Nanobody swaps against an Acinetobacter AlpA family protein

The target is an AlpA family phage regulatory protein from Acinetobacter. Its site spans helices, strands and loops, offering nonpolar patches, exposed backbone and several charged side chains.

Target sequence: MQYSVQQNDNVESATLPKTGYTSLNDMLPHLPIKRSTVWKWVKDGRFPVPVKIHTLTRWRCVEIHAWLNQYADTGACNGGV

Starting nanobody sequence: EVQLVESGGGVVQPGGSLRLSCAASGFSISDYVLYWYRQAAGIERELIASISSSGSTNYVDSVKGRFTISRDNSENTMYLQMNSLRAEDTGLYYCAANRVLSEDDGDVDLYWGQGTLVTVSS

This is the structural model for those sequences.
Amino acid sequence: MQYSVQQNDNVESATLPKTGYTSLNDMLPHLPIKRSTVWKWVKDGRFPVPVKIHTLTRWRCVEIHAWLNQYADTGACNGGV
Amino acid sequence: EVQLVESGGGVVQPGGSLRLSCAASGFSISDYVLYWYRQAAGIERELIASISSSGSTNYVDSVKGRFTISRDNSENTMYLQMNSLRAEDTGLYYCAANRVLSEDDGDVDLYWGQGTLVTVSS
């Protein structure tokens, strides 16, 4: 069975990956909140816990997707700027 | 040297209760946000409850009203009281502790336990 990961046909490069890890910078465009709010919510336990890879802080993409689905279901994205 | 150790898992009947403990050693939990995650078979682990260093609690909807997270900083231990257990609560339960060291540098302290198994079966 061939591994058929396409080099540049993956429209998912414009979306948050479904598996693996992401950085804060890479996930921010997909979040309904600002960087400072991410850290506030991490400190308050309202955001998925990060992981550490050596000195790098990352998040598991599956946890971010799960958080987004829960966030959207609560209607919390109703425009609080 | 630094450890989180879960305990209190076991087999329980639907509608029953179970209390999990997460004991920390090698650091003080006082400044940490504490979490319970669970992982059911075939599903990625999910956050179910958290408690901030100031004691503010958060729960996912599926456990609200049934589970209670608490912390005892003098015992360096966090707890999860699980009531009205259902088959869907079966899984491996992990605790985690996180402290933000630097927002500017994106630096955190993070520790995980190894998990304790909860089985709800009739």
């Amino acid at each position: 069975m061939q591994y058929s990961v396409q080099q540049n046909d993956n429209v998912e490069s414009a979306t948050l990956p479904k598996t693996g890890y992401t950085s804060l910078n890479d996930m921010l465009p997909h979040l309904p909140i600002k960087r400072s709010t991410v850290w506030k919510w991490v400190k308050d336990g309202r955001f998925p816990v990060p992981v550490k890879i050596h000195t790098l802080t990352r998040w598991r993409c599956v946890e971010i997707h799960a958080w987004l689905n829960q966030y959207a279901d609560t209607g919390a994205c109703n425009g609080g700027v | 040297e630094v450890q989180l150790v879960e305990s209190g898992g076991g087999v329980v009947q639907p509608g029953g209760s179970l209390r999990l403990s997460c004991a920390a050693s090698g650091f003080s939990i006082s400044d940490y946000v504490l979490y319970w995650y669970r992982q059911a078979a075939g599903i990625e682990r999910e956050l179910i409850a958290s408690i901030s260093s100031s004691g503010s609690t958060n729960y996912v909807d599926s456990v609200k009203g049934r589970f209670t997270i608490s912390r005892d900083n003098s015992e360096n231990t966090m707890y999860l009281q699980m009531n009205s257990l259902r088959a869907e609560d079966t899984g491996l339960y992990y605790c985690a502790a996180n402290r933000v060291l630097s927002e500017d540098d994106g630096d955190v302290d993070l520790y995980w336990g190894q998990g304790t198994l909860v089985t709800v079966s009739s």

Numbering runs sequentially along each chain and follows no antibody scheme. All structures and outcomes come from computational prediction, not measurement. Every swap is in the binder, and each design is compared with the template, the best design so far.

Problem: Could Val100Phe cost the binder some of its grip on the target?

Solution: Yes, the predicted grip loosens greatly. In CDR3, Val100 rests against the target's Trp39 and Lys43. With phenylalanine, the binder cannot be placed reliably, which suggests that the ring is too large for this space.

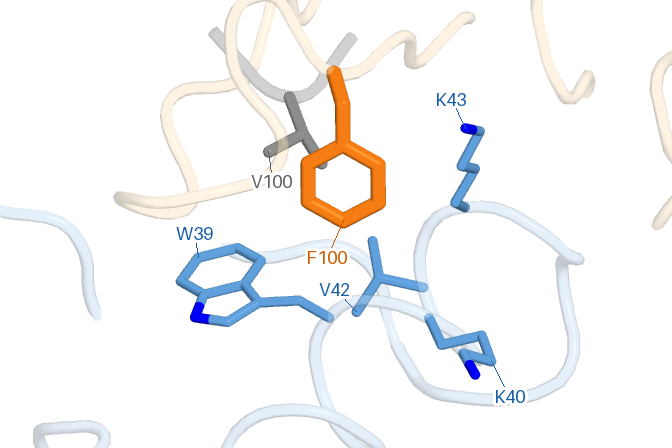
Val100Phe near target Trp39 and Lys43, with the old side chain gray, the new one orange and target residues blue. These views use one predicted model apiece and draw its polar contacts as dashes; the text counts only contacts that most of the models share.

Problem: How does Leu110Ser change binding?

Solution: It boosts predicted binding, and this design becomes the template. Leucine at this CDR3 position lies against target Val49 and Val51. Serine instead hydrogen bonds to the backbone of target Pro50, while binder Val108 gains contact with target Thr57. A small hydroxyl-bearing side chain seems to suit this exposed backbone.

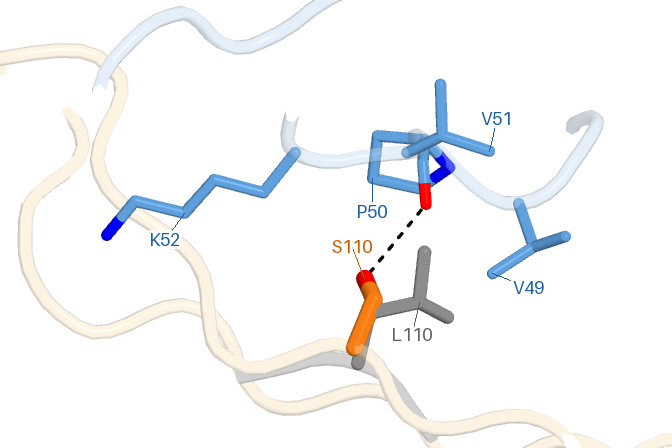
Leu110Ser beside target Val49, Pro50, Val51 and Lys52.

Problem: How would Tyr35Met+Ser50His change the interaction?

Solution: It would sharply weaken the modelled interaction. Binder Tyr35 and Ser50 hydrogen bond to the target backbone at Val42 and Gly45, respectively. No dependable complex emerges after the swaps. Methionine lacks tyrosine's hydroxyl and histidine may crowd the target loop, so either could be responsible.

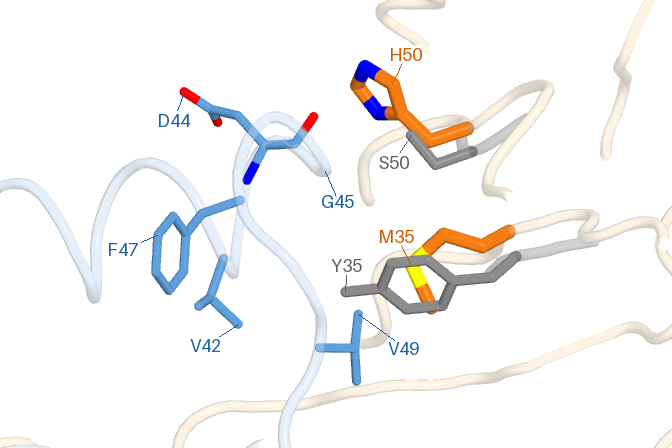
Tyr35Met+Ser50His near target Val42, Gly45 and Val49.

Problem: Does Val33Tyr+Val108Ala confer improved recognition of the target?

Solution: Yes, predicted recognition improves, and both swaps enter the template. Tyr33 in CDR1 keeps valine's contact with target Lys43. Ala108 in CDR3 gives up packing against target Pro50 and Thr57 but stays against Trp39, and its backbone now bonds to target Thr57 as well as Lys52.

The binder also shifts. Its Leu47 meets target Gly45 and its Glu103 backbone bonds to target Arg35, while its Tyr37 and Ser50 lose hydrogen bonds to target Glu63 and Gly45. The smaller alanine may let CDR3 settle against the strands, though neither swap is tested alone.

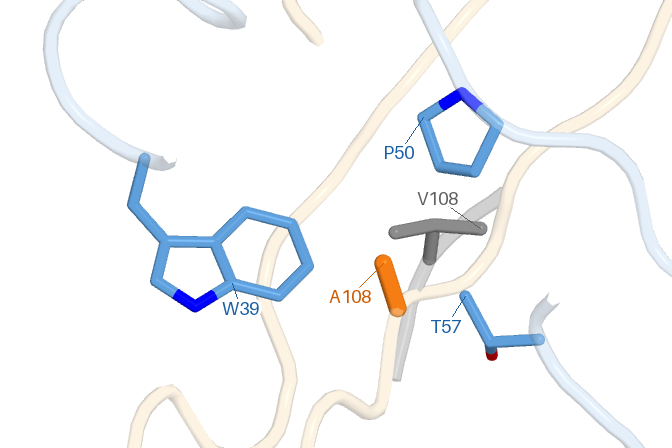
Val108Ala among target Trp39, Pro50 and Thr57.

Problem: Would the Tyr33Ile+Asp107Gly+Ala108Val design bind better or worse than the template?

Solution: Far worse, by prediction. Binder Ile33 still meets target Lys43, but glycine removes Asp107's salt bridge to target Lys52 and hydrogen bond to target Thr57. In a shifted pose, binder Val108 touches target Pro50 and Thr57 without alanine's backbone bonds. Losing these polar links plausibly matters, although the blame cannot be divided.

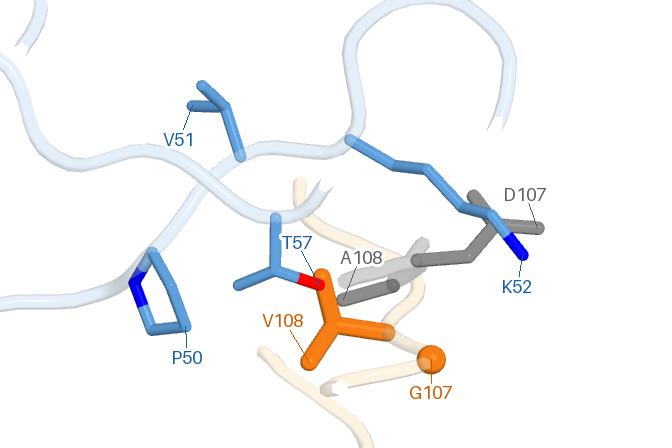
Ala108Val and Asp107Gly near target Pro50, Lys52 and Thr57, with the old binder laid onto the new pose.

Problem: Could Ala96Ile loosen the binder's grip?

Solution: Yes, the computed grip loosens greatly. Ala96, at the base of CDR3, has no consistent target contact, and isoleucine only grazes target Val49. The contacts do not explain so large a loss.

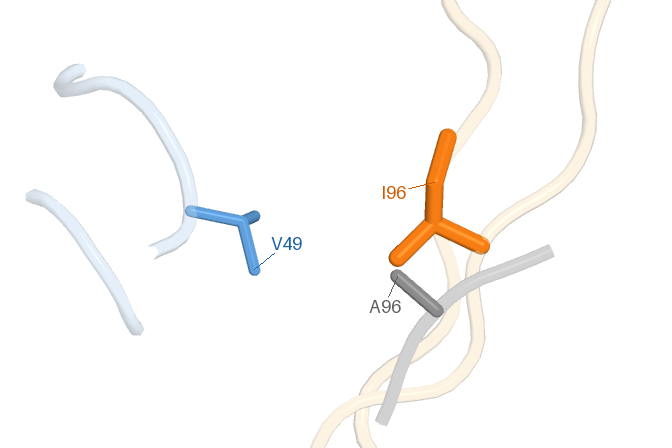
Ala96Ile beside target Val49.

Problem: Briefly, what does Ser54Gly+Ala96Ile+Arg99Tyr do to binding?

Solution: It severely erodes predicted binding. None of the replaced residues, Ser54 in CDR2 or Ala96 and Arg99 in CDR3, steadily touches the target, yet the design has no trustworthy placement. An indirect effect on loop shape is possible.

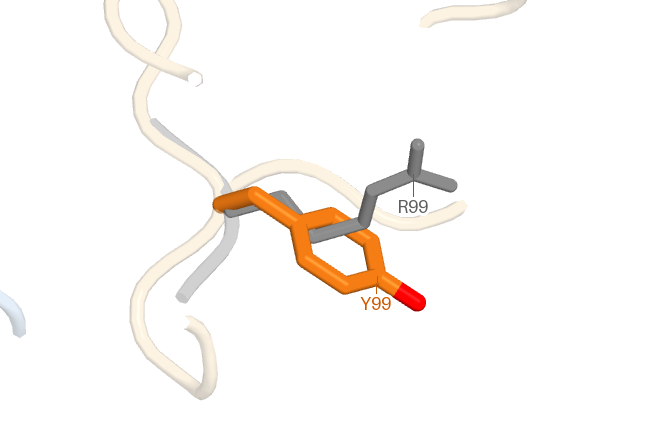
Arg99Tyr laid onto the template's pose, with no target residue close enough to draw.

Problem: How would Tyr33Trp alter the interaction?

Solution: It would weaken the predicted interaction. Both rings lie against target Lys43, whose long side chain offers a surface for aromatic packing. The contacts leave the difference unexplained, though the larger indole may fit less comfortably.

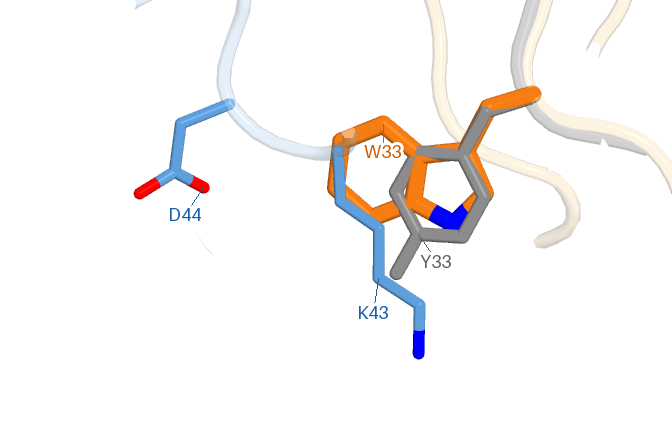
Tyr33Trp beside target Lys43 and Asp44.

Problem: Does Ala96Ile+Arg99Tyr improve recognition?

Solution: No, modelled recognition worsens greatly. Neither original residue makes a lasting target contact, and the new complex is too uncertain to interpret. The pair is thus damaging even without Ser54Gly.

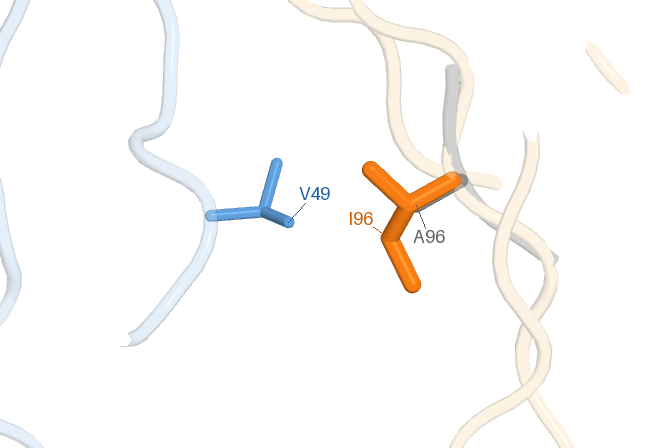
Ala96Ile near target Val49, with the design laid onto the template's pose.

Problem: Would Tyr33Glu+Gly106Pro+Ser110Gly bind better or worse than the template?

Solution: It is expected to bind far worse. In the template, binder Tyr33 meets target Lys43, binder Gly106 skims target Leu24, Arg35, Trp39 and Thr57, and binder Ser110 rests on target Pro50 and Val51. The new design finds no convincing arrangement. Losing the ring could contribute, as could stiffening one part of CDR3 with proline while loosening another with glycine.

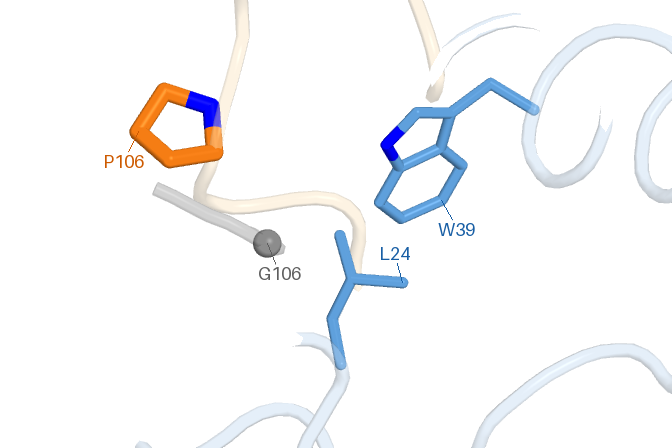
Gly106Pro near target Leu24 and Trp39, with the design laid onto the template's pose.

Problem: Could Ser110Gln cost the binder some grip?

Solution: Yes, the predicted grip is much looser. Glutamine keeps serine's contacts with target Pro50 and Val51, reaches Lys52 and bonds to the Val51 backbone. Binder Tyr35 also gains packing against target Val42. These gains do not account for the loss; perhaps a long side chain strains the loop, which would fit serine's earlier advantage over leucine.

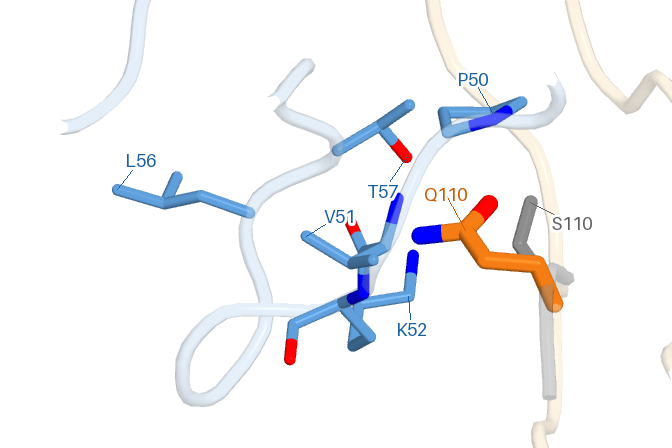
Ser110Gln near target Pro50, Val51 and Lys52.

Problem: In short, how does Asp109Glu affect binding?

Solution: It erodes computed binding. Both acids at this CDR3 position only brush target Lys52. The charge is unchanged, and the contacts give no reason why an extra methylene should hurt.

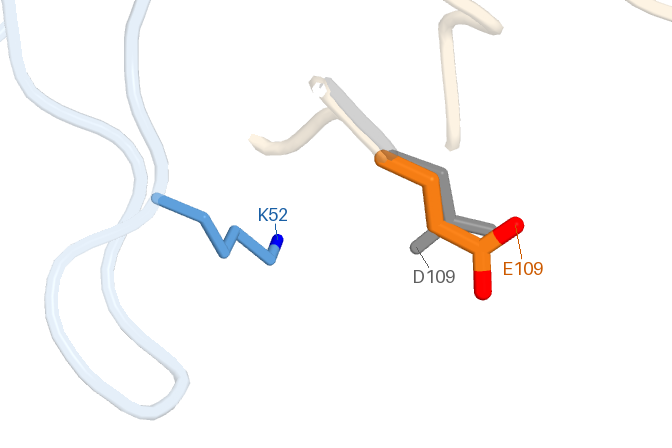
Asp109Glu beside target Lys52.

Problem: How would Glu103Asp+Ala108Val change the interaction?

Solution: It would greatly weaken the predicted interaction. Both original residues lie against target Trp39 and make backbone hydrogen bonds, Glu103 to target Arg35 and Trp39, and Ala108 to target Lys52 and Thr57. The design cannot be positioned with confidence, perhaps because shortening one side chain and branching the other disturbs both CDR3 anchors.

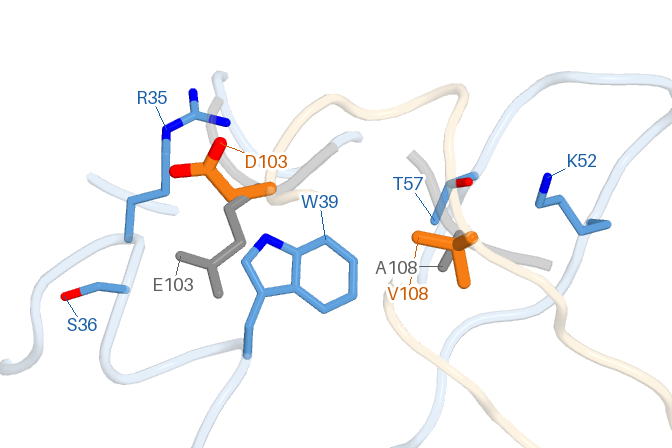
Glu103Asp+Ala108Val near target Arg35, Trp39, Lys52 and Thr57.

Problem: Does Gly106Tyr give better recognition of the target?

Solution: No, predicted recognition falls steeply. Binder Gly106 lightly touches target Leu24, Arg35, Trp39 and Thr57, and tyrosine leaves the binding mode unresolved. The ring may lack room, or the loop may need backbone angles that favor glycine.

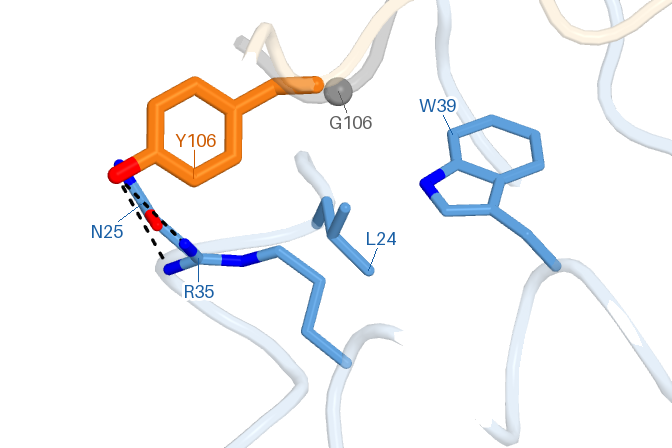
Gly106Tyr near target Leu24, Asn25, Arg35 and Trp39.

Problem: Would Ser56Gly+Ala96Ile+Asn98Val bind better or worse than the template?

Solution: Far better, by prediction, and all three swaps enter the template. Position 56 in CDR2 has no steady target contact before or after. Binder Asn98 lies against target Val49, whereas the new Val98 and Ile96 each only graze it. Elsewhere, binder Tyr35 and Arg45 gain packing against target Val42 and Arg60, respectively, and binder Ser50 bonds to the backbone of target Asp44. Binder Ser110 loses its packing against target Pro50.

Since Ala96Ile alone is strongly unfavorable, its companions must offset or alter its effect. Ile96 and Val98 may fit together as a nonpolar pair, but no single swap can take the credit.

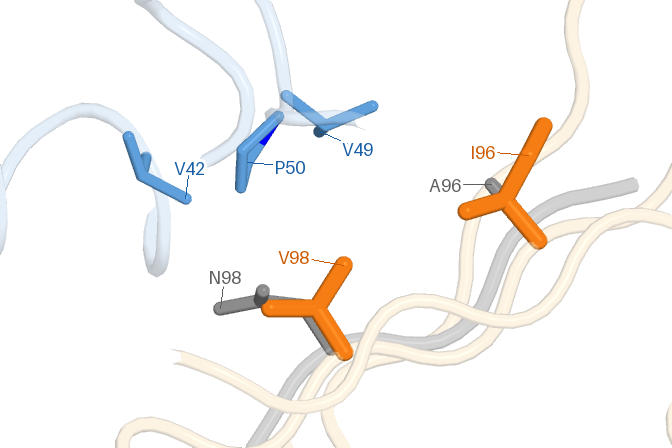
Asn98Val and Ala96Ile near target Val42, Val49 and Pro50.

Problem: Could Tyr35Glu+Ser50Lys+Glu103Ile reduce the binder's grip?

Solution: Yes, the modelled grip slackens drastically. Binder Tyr35 and Ser50 bond to the target backbone at Val42 and Asp44, and binder Glu103 pairs with target Lys43. No credible complex is predicted after the swaps. Isoleucine cannot keep that salt bridge, and the new charges may be costly to bury, especially glutamate beside the target's valines.

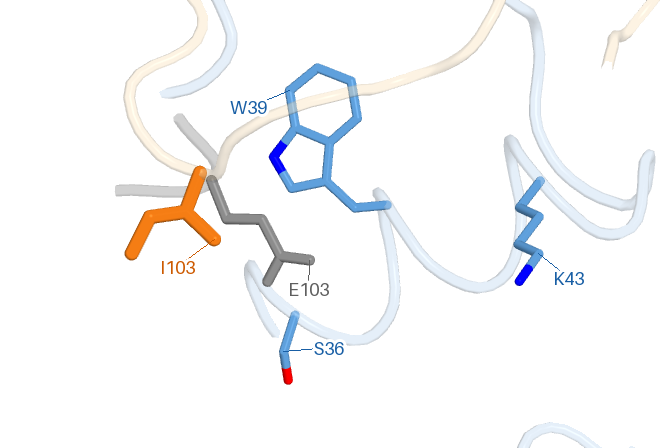
Glu103Ile near target Ser36, Trp39 and Lys43.

Problem: Put simply, how does Glu103Asp change binding?

Solution: It erodes predicted binding. Aspartate keeps the packing and backbone bond with target Trp39, but loses the salt bridge to target Lys43 and the backbone bond to target Arg35. With charge conserved, glutamate's extra reach appears to matter.

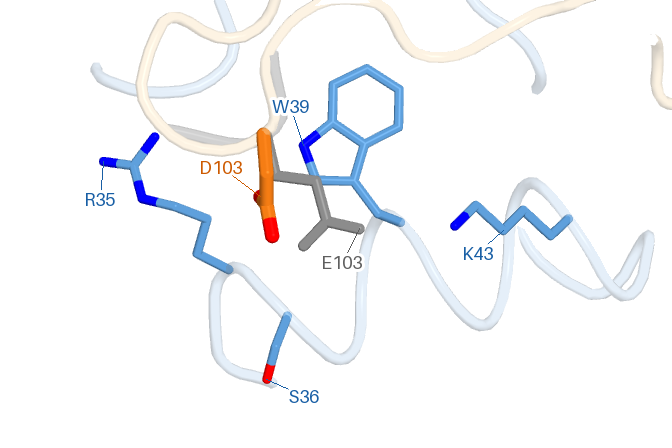
Glu103Asp near target Arg35, Trp39 and Lys43.

The best design overall is Val33Tyr+Ser56Gly+Ala96Ile+Asn98Val+Val108Ala+Leu110Ser. It is predicted to bind far better than the starting nanobody, and its interface is modelled with confidence.

Final sequence: EVQLVESGGGVVQPGGSLRLSCAASGFSISDYYLYWYRQAAGIERELIASISSSGGTNYVDSVKGRFTISRDNSENTMYLQMNSLRAEDTGLYYCIAVRVLSEDDGDADSYWGQGTLVTVSS

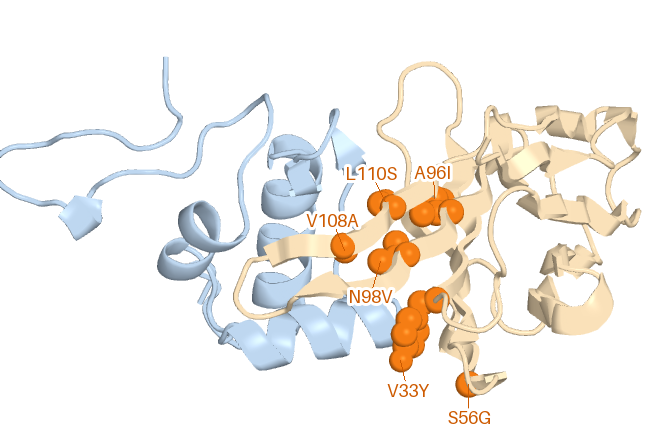
The whole final complex, with the target pale blue, the binder pale orange and side chains that differ from the start as orange spheres.

The predictions favor a CDR3 that fits closely around target Trp39 and bonds along the neighboring strands. On the helix side, they favor a compact valine at binder position 100 and a glutamate at 103, long enough to reach target Lys43. Further along, they favor binder Gly106, then Asp107 paired with target Lys52, and a small Ala108 whose backbone bonds to target Lys52 and Thr57. A short, polar Ser110 on the binder meets the backbone of target Pro50.

Outside CDR3, the favored binder sets Tyr33 against target Lys43 and uses its Tyr35, Tyr37 and Ser50 to hydrogen bond to the target backbone. Its framework Trp112 covers target Val49 and Val51, while its Glu44 and Arg45 form salt bridges with target Arg60 and Glu63, although no swap tests the framework. Binder Gly56, Ile96 and Val98 are best kept as a set.

The predictions disfavor large rings at binder positions 100 and 106, longer side chains at 109 and 110, a shorter acid at 103, tryptophan at 33, and Ile96 without its companions. Both joint replacements of binder Tyr35 and Ser50 also fare badly. Across this site, close fit and well-placed polar bonds appear to count for more than added bulk.